# An antibody Fv against ribosomal protein S12

The target is the eukaryotic 40S ribosomal protein S12, a component of the small ribosomal subunit. Its binding site spans helices, loops and part of a strand, mixing charged and polar side chains with nonpolar ones.

Target sequence: MSDTPAEEVADVPMAEEPAAPGEPMDIMTALQLVLKKAVAHDGLARGLNESVKAIERNNALLCVMAEDCDQPDYTKLIEALCHEHNDVAMIQVTHKLQLGEWAGLCKVDSEGEARKVVGCSCVVVTDYGEETEGLNVLTEYLKTKA

Starting Fv: VH: QVQLQESGPGLVKPSETLSLTCTVSGFSVSAHAAHWVRQAPGKGLEWLGVIYNSGSTDYNTPFTSRLTISVDTSKNQFSLKLSSVTAADTAVYYCARRKFGAFHHWGQGTLVTVSS VL: EIVLTQSPDFQSVTPKEKVTITCRASQSVGRYLHWYQQKPDQSPKLLIKHTDELQSGIPSRFSGSGSGTDFTLTINSLEAEDAATYYCQQSFHPLVTFGQGTKLEIK

Folding the sequences together gives this model.
């Protein structure tokens, strides 16, 4: 089923470089890495319809929402579903285009830059793939939010 | 159209809790995130935190232990509570609505002075 | 935390001059940088969204440019009413940060 949140396509500049050496990994950098690994292992539901299905099936490990989603009824549905299905952790990002890029809804050019990004309001991780530093940082962050 | 207005006591004693309300018109608080930003006299803007339409919150790091942002959908209001205040918390406090990452709508701001 | 550093902190300017204000981010924010004007005793006013998108009702003498870490707000022919403090703000990271501000005064 096609995803309602893929309502815009933009030619967006490149992915961000990691934080400077010697600093603790930033939570947004950690999230970006976690989502990249999930995509590589087919462990990411992308968009509102796929996300709802993944949560309802108790397959959801993490839910990521974009603040600039303009569908508030769906936002409330996702929150309620996460609560009902083992209190699935939720984290917010600012832009649908950021989330779309991090979720692999883009083309990557010869320089490794993201192009033709499709905006995405919600993704759900169903399989983290690999244990990484990013996952460790994200996991510790989510414990402080609980 | 969209309007936000801050209200609350203008004077708060040290160690007490600063409590403010943002009354919103033109949009439902259940449909949009709301942010709080403050500005100490003669200083720059400092973001405090956000409450998303889902009810989730994010707070700026220095405030995580003292700040609570909440919503009252029946009154179409957002609230801010900042505990254990000091003179450093004297500022104009704004509520603001962000769209596509930018703050399009700001309240008029309310000055809160922390003094004995 | 993404630190935004504006330059200059303060500038005394003559009407009709071209004014540039810069904002440098400690890491790339893509195009997600915004500019505000704040006059004394007023709330901030959004001038430019997403680097270069001039907001409705803002005079065309205002423009923005840049990408990544380096951004510029330009006022091509300064008018007396442009005396204000200007702030940049990033939205790449949910933890919102503002630049420290640039105050413009008219000579």
């Amino acid at each position: 089923m096609s995803d309602t949140p893929a309502e815009e396509v933009a030619d967006v500049p490149m992915a961000e470089e990691p934080a400077a050496p010697g600093e603790p990994m930033d939570i947004m950098t950690a999230l970006q890495l976690v989502l990249k690994k999930a995509v590589a292992h087919d462990g990411l539901a992308r968009g509102l319809n796929e996300s709802v299905k993944a949560i309802e099936r108790n397959n959801a490990l993490l839910c990521v929402m974009a603040e600039d989603c303009d569908q508030p009824d769906y936002t409330k549905l996702i929150e309620a579903l996460c609560h009902e299905h083992n209190d699935v952790a939720m984290i917010q990002v600012t832009h649908k285009l950021q989330l779309g890029e991090w979720a692999g809804l883009c083309k990557v050019d010869s320089e490794g830059e993201a192009r033709k990004v499709v905006g995405c309001s919600c993704v759900v991780v169903t399989d983290y793939g690999e244990e990484t530093e990013g996952l460790n940082v994200l996991t510790e962050y989510l414990k402080t939010k609980a | 159209q969209v309007q936000l207005q801050e209200s609350g006591p203008g004077l708060v004693k040290p160690s007490e809790t600063l409590s403010l309300t943002c009354t919103v018109s033109g949009f439902s608080v259940s449909a949009h995130a709301a942010h709080w930003v403050r500005q100490a006299p003669g200083k720059g803007l400092e973001w405090l935190g956000v409450i998303y339409n889902s009810g989730s919150t994010d707070y700026n790091t220095p405030f995580t232990s003292r700040l609570t942002i909440s919503v009252d959908t029946s009154k179409n209001q957002f609230s801010l509570k900042l505990s254990s205040v000091t003179a450093a918390d004297t500022a104009v406090y704004y509520c603001a609505r962000r769209k596509f990452g930018a703050f399009h709508h700001w309240g008029q701001g309310t000055l809160v002075t922390v003094s004995s | 935390e993404i630190v935004l550093t504006q330059s200059p902190d303060f500038q005394s300017v003559t009407p009709k001059e071209k004014v540039t204000i810069t904002c440098r981010a400690s890491q790339s924010v893509g195009r997600y940088l915004h500019w505000y004007q704040q006059k004394p005793d007023q709330s901030p006013k959004l001038l430019i969204k997403h680097t270069d998108e001039l907001q409705s009702g803002i005079p065309s003498r205002f423009s923005g440019s840049g990408s990544g870490t380096d951004f510029t707000l330009t006022i091509n022919s300064l008018e007396a009413e442009d005396a204000a403090t200007y702030y940049c703000q990033q939205s790449f990271h949910p933890l919102v940060t503002f630049g420290q501000g640039t105050k413009l005064e008219i000579k």

Binder residues carry the prefix H: (heavy chain) or L: (light chain), and target residues have none. Numbering is sequential along each chain. All structures are models, and the effects on binding are computed estimates that no experiment has tested.

## The light-chain edge and the acidic loop

The first variant, L:S28G, removes a CDR-L1 side chain that has no lasting contact with the target. Predicted affinity is essentially unchanged. Glycine finds no stable partner either, consistent with a peripheral position, and the starting Fv remains the working design.

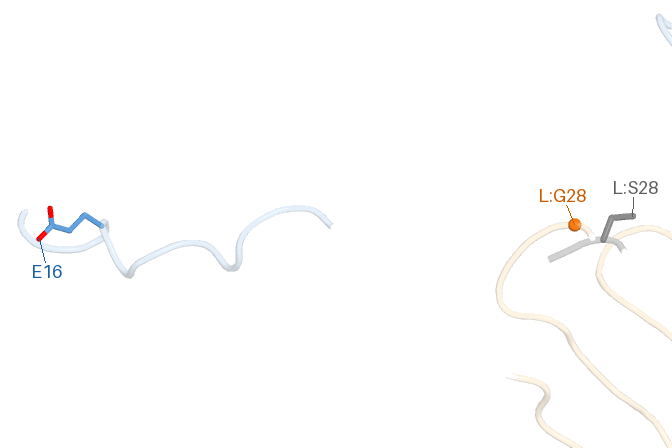
L:S28G is shown with target E16, with the old side chain in gray, the new in orange and target residues in blue. The close-ups each come from a single predicted structure, whose polar contacts are dashed; the description keeps to bonds found in a majority of the models.

H:A33S and H:F100Y together alter two residues facing an acidic target loop: the CDR-H1 alanine rests against E67, and the CDR-H3 phenylalanine against D68. The pair is expected to help, and both mutations enter the working design. Serine preserves the packing and adds a hydrogen bond to E67, while tyrosine only grazes D68 and H95. A small hydroxyl donor beside a carboxylate is a plausible source of the gain, though neither mutation is tested alone.

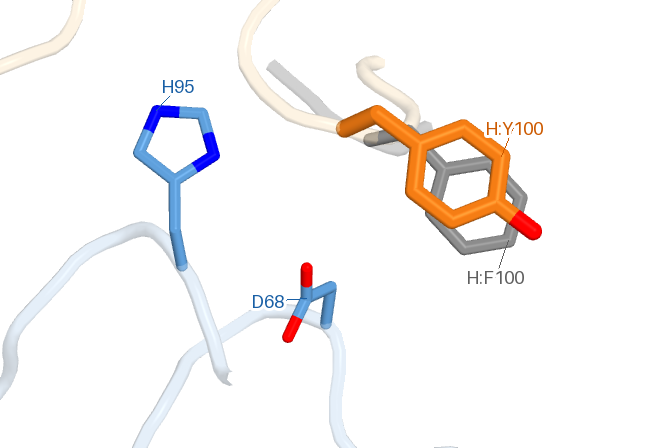
H:F100Y is shown with target D68 and H95.

## CDR-H2 and the flanking helices

The next variant combines H:H35R with H:S56H. The original histidine hydrogen-bonds to E67, and the serine to E79. Predicted affinity falls sharply, so the pair is dropped. No reliable bound arrangement emerges; the larger side chains may be unable to reproduce the geometry of those hydrogen bonds.

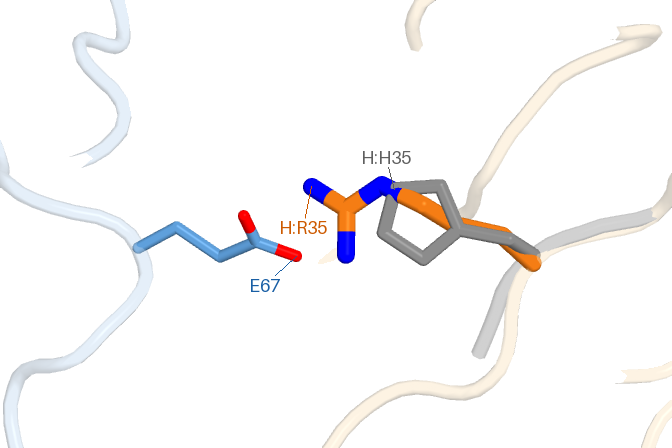
H:H35R is overlaid on the working design's pose, with target E67.

H:N53I replaces an asparagine that hydrogen-bonds to T75. It comes with L:F92Y in CDR-L3, where phenylalanine lies against M28 and W102 and bonds to Q98 through its backbone. This combination is expected to hurt badly and is not kept. The model cannot place the Fv with confidence. Isoleucine's side chain cannot hydrogen-bond to T75, a possible cause, but this variant does not separate the two mutations.

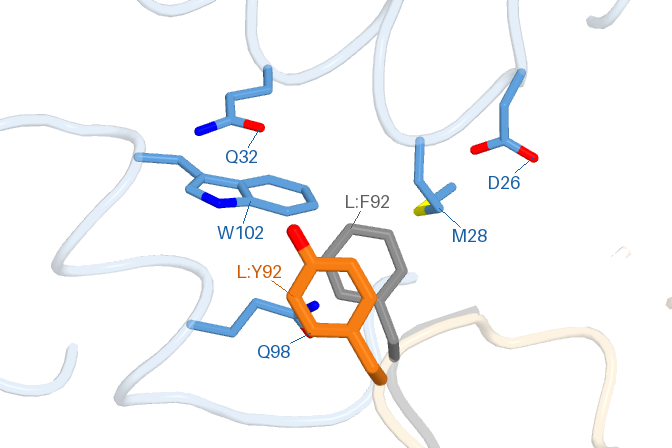
L:F92Y is shown with target D26, M28, Q32, Q98 and W102.

H:S54F and L:Y32R change a serine that sits against T75 and E79 and a CDR-L1 tyrosine that contacts H95 and Q98. A steep fall in predicted affinity leaves the working design as it is. The pose is uncertain, so any explanation is tentative: phenylalanine may crowd the helix, and flexible, charged arginine may substitute poorly for a flat ring.

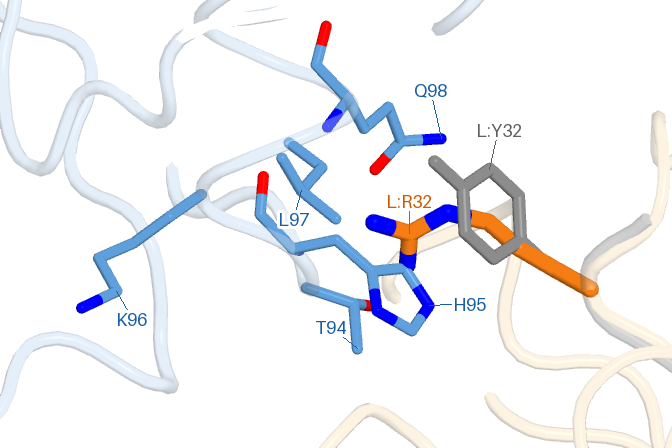
L:Y32R is overlaid on the working design's pose, with target residues T94 through Q98.

## CDR-H3 and the surface around E67 and H95

H:Y100D replaces the tyrosine that lightly brushes D68 and H95. Predicted affinity rises, and the aspartate is carried forward. Its carboxylate lies close to that of D68, which would ordinarily be repulsive, so the contacts do not explain the gain.

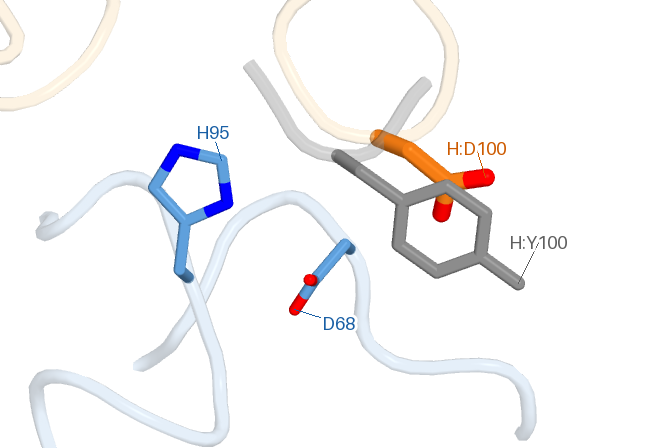
H:Y100D is shown with target D68 and H95.

One position along, H:G101H adds a ring where glycine makes only faint contact with T94 and H95. The mutation is expected to hurt greatly, and glycine stays. No dependable pose is found. There may be little room for a side chain here, or the loop may need a backbone conformation that glycine adopts most easily.

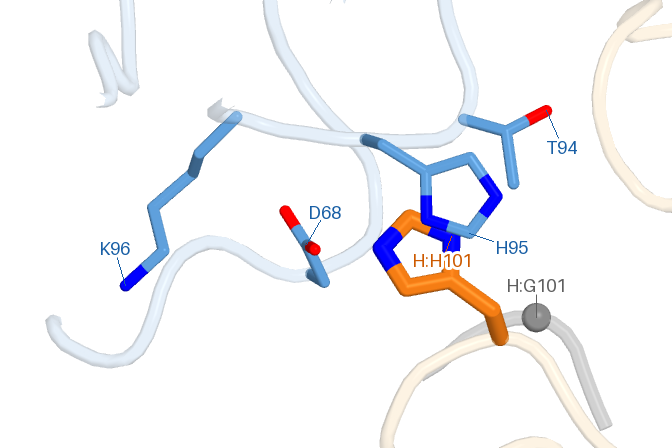
H:G101H is overlaid on the working design's pose, with target D68, T94, H95 and K96.

H:G101Y changes the same glycine, accompanied by H:Y52E at a CDR-H2 tyrosine that leans on E67 and Q92. Predicted affinity falls far below that of the working design, and neither mutation is retained. The binding arrangement is again unresolved. Bulk in CDR-H3 could be responsible, as could trading an aromatic surface for a negative charge beside E67.

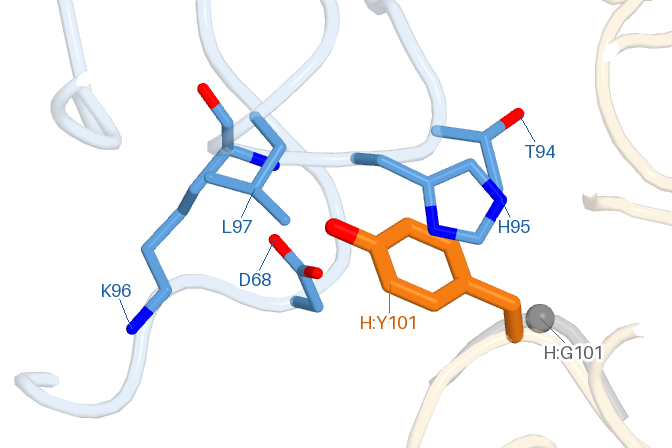
H:G101Y is overlaid on the working design's pose, with target D68 and T94 through L97.

H:R98E reverses the charge of the CDR-H3 arginine that forms a salt bridge with E67. The predicted loss of affinity is large, and arginine is kept. In a shifted pose, the glutamate and the H:G101 backbone hydrogen-bond to H95, H:Y52 meets T94, and L:Q27 meets D26. However, the salt bridge is gone, and H:S33 and H:H35 both lose their hold on E67. The arginine therefore appears to anchor a cluster of donors around one carboxylate, which the new contacts do not make up for.

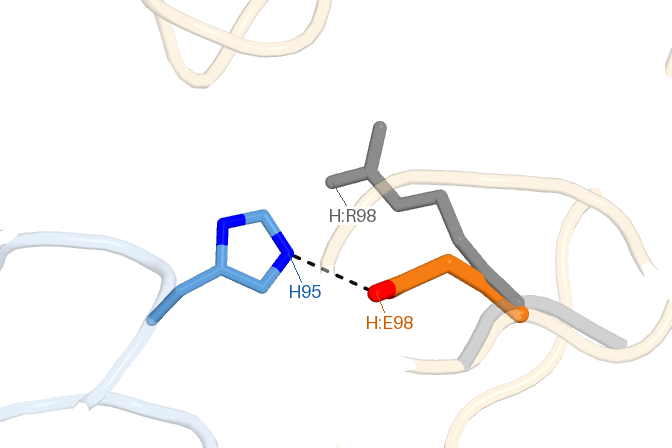
H:R98E is shown with target H95, with the earlier binder overlaid on the variant's pose.

H:Y52T shortens the tyrosine lying against E67 and Q92, while L:H50Q replaces a CDR-L2 histidine that just reaches H95. Together they are expected to hurt, and both are set aside. The glutamine keeps a marginal contact with H95, but threonine only skims Q92, and H:S33 and H:H35 lose their hydrogen bonds to E67. The tyrosine ring may help hold that cluster in place, although the light-chain mutation could also contribute.

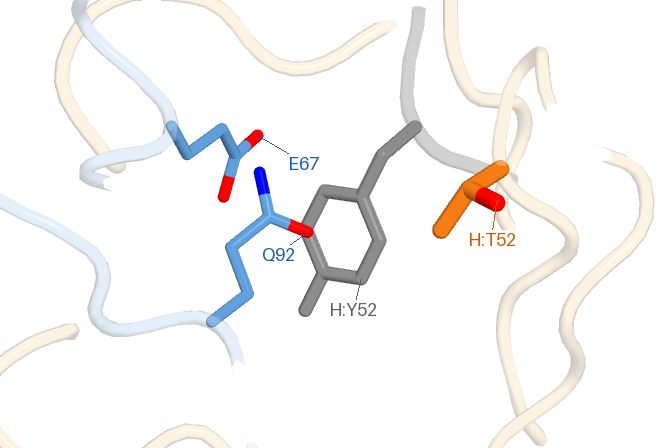
H:Y52T is shown with target E67 and Q92.

## The light-chain loops at M28 and W102

L:Y32Q and L:P94Y exchange a tyrosine resting on H95 and a CDR-L3 proline resting on M28. Predicted affinity falls heavily, and the working design stands. The Fv adopts a different pose, with the glutamine hydrogen-bonded to N58 and the new tyrosine against R57. Losing either the aromatic contact or proline's restraint on the loop may make the original site less favorable.

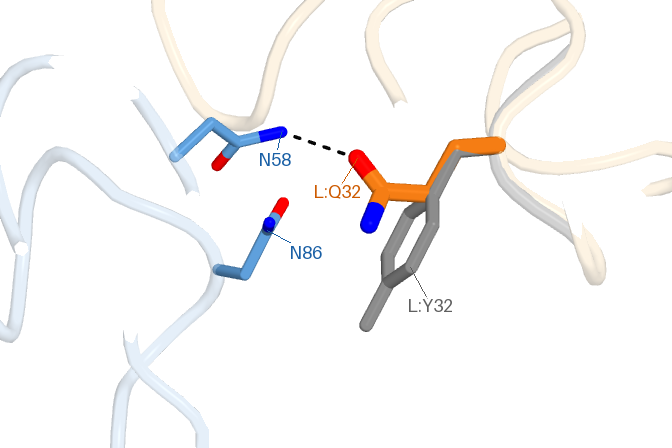
L:Y32Q is shown with target N58 and N86, with the earlier binder overlaid on the variant's pose.

L:Q55E, at a CDR-L2 position with no persistent target contact, is paired with L:F92Y, where phenylalanine touches W102 and makes a backbone hydrogen bond to Q98. This variant is expected to help and becomes the working design. Tyrosine preserves both interactions, and the glutamate has no steady partner. Elsewhere, H:N53 gains packing against P72 and H:R98 a hydrogen bond to T94. A subtle reseating may explain the benefit, which cannot be assigned to either mutation. Because L:Y92 is tolerated here, H:N53I becomes the likelier cause of the loss in their earlier pairing.

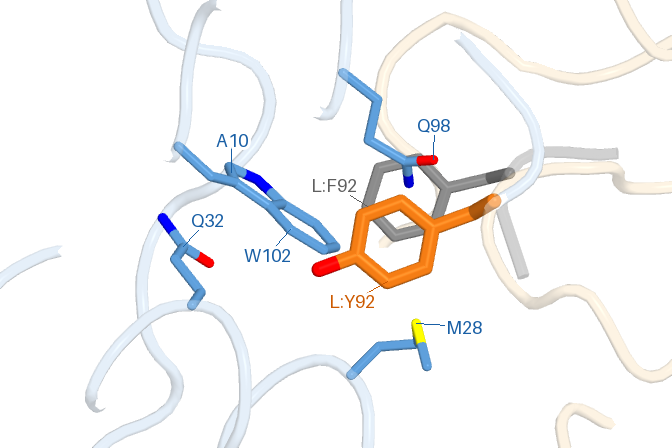
L:F92Y is shown with target A10, M28, Q32, Q98 and W102.

## The target's lysines

H:S30D changes a CDR-H1 serine in slight contact with P72 and K76, and H:D58Y changes a CDR-H2 aspartate that forms a salt bridge with K145. Predicted affinity falls, so neither is adopted. The new aspartate packs against K76 and forms a salt bridge with it, but the tyrosine gives up K145 for a glancing contact with Y141. The H:N53 contact with P72 and the H:R98 bond to T94 also disappear. One new ion pair apparently does not repay these losses.

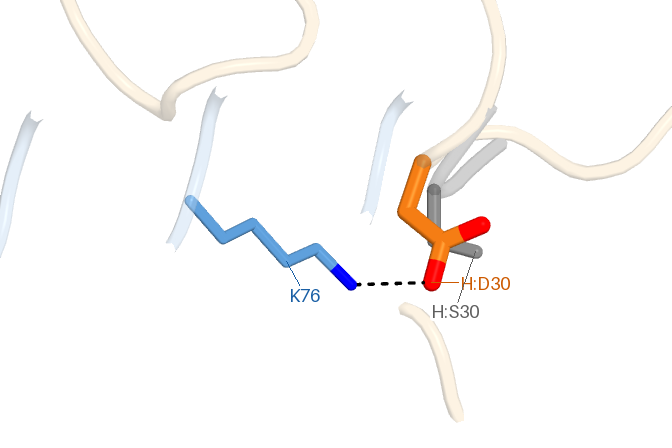
H:S30D is shown with target K76.

## The segment from T94 to W102

L:Y32H and L:Y92N replace two tyrosines. The first lies against H95 and Q98 and hydrogen-bonds to the Q98 backbone; the second contacts W102 and bonds to Q98 through its own backbone. The pair is expected to hurt severely, and both tyrosines remain. The model yields no trustworthy pose, perhaps because the smaller, more polar side chains offer too little packing surface.

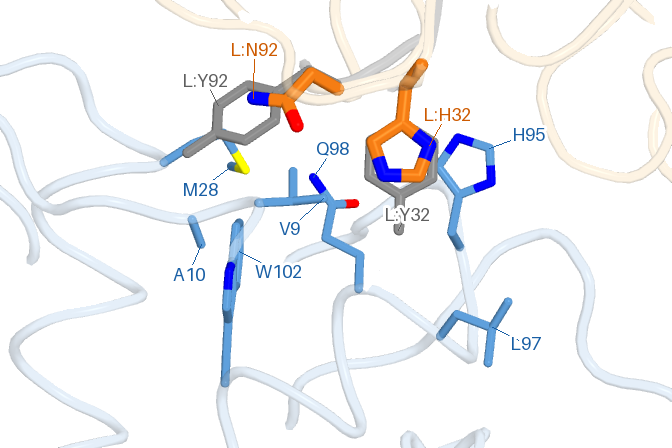
L:Y32H and L:Y92N are overlaid on the working design's pose, with target residues including M28, H95, Q98 and W102.

H:G101Y, now alone, replaces the glycine that skirts T94 and H95. Predicted affinity falls steeply, and the mutation is discarded. As with histidine, no convincing pose results, which supports a limit on space or backbone shape. This mutation could by itself account for the loss seen when it accompanies H:Y52E.

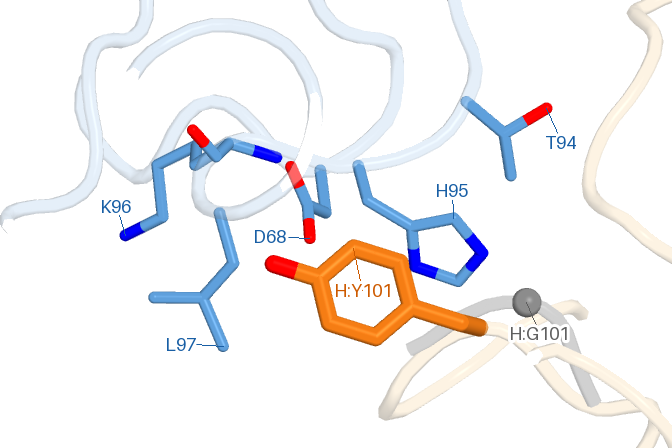
H:G101Y alone is overlaid on the working design's pose, with target D68 and T94 through L97.

## The interface as a whole

The best design of the series differs from the start by H:A33S, H:F100D, L:Q55E and L:F92Y. It is predicted to bind far better than the starting Fv, and its interface is modeled with moderate confidence.

Final Fv: VH: QVQLQESGPGLVKPSETLSLTCTVSGFSVSAHSAHWVRQAPGKGLEWLGVIYNSGSTDYNTPFTSRLTISVDTSKNQFSLKLSSVTAADTAVYYCARRKDGAFHHWGQGTLVTVSS VL: EIVLTQSPDFQSVTPKEKVTITCRASQSVGRYLHWYQQKPDQSPKLLIKHTDELESGIPSRFSGSGSGTDFTLTINSLEAEDAATYYCQQSYHPLVTFGQGTKLEIK

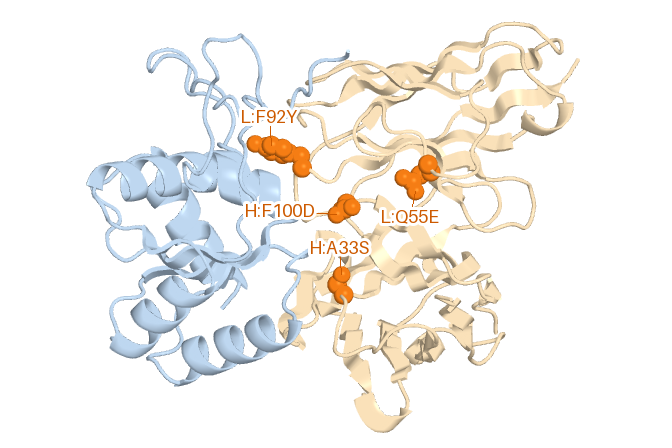
The final complex shows the target in pale blue and the binder in pale orange, with side chains that differ from the start as orange spheres.

The predictions favor a binder that surrounds target E67 with a positive charge at H:R98, hydrogen-bond donors at H:S33 and H:H35, and an aromatic ring at H:Y52. Along CDR-H2, they favor compact polar residues at H:N53, H:S54 and H:S56 facing T75 and E79, and an acid at H:D58 for K145. Aspartate is preferred to tyrosine at H:100, for reasons the contacts leave open.

On the light chain, the favored arrangement places aromatic L:Y32 against H95 and Q98 and aromatic L:Y92 against W102. L:H93 and L:P94 cover M28, and L:S91 hydrogen-bonds to T94 and H95. Many of these preferences rest on paired mutations, and the roles of L:S91 and L:H93 on modeled contacts alone.

The predictions argue most clearly against a bulky ring in place of H:G101 and a negative charge in place of H:R98. More tentatively, they disfavor shrinking H:Y52, L:Y32 or L:Y92, or trading the short polar contacts of CDR-H2 for larger or nonpolar side chains.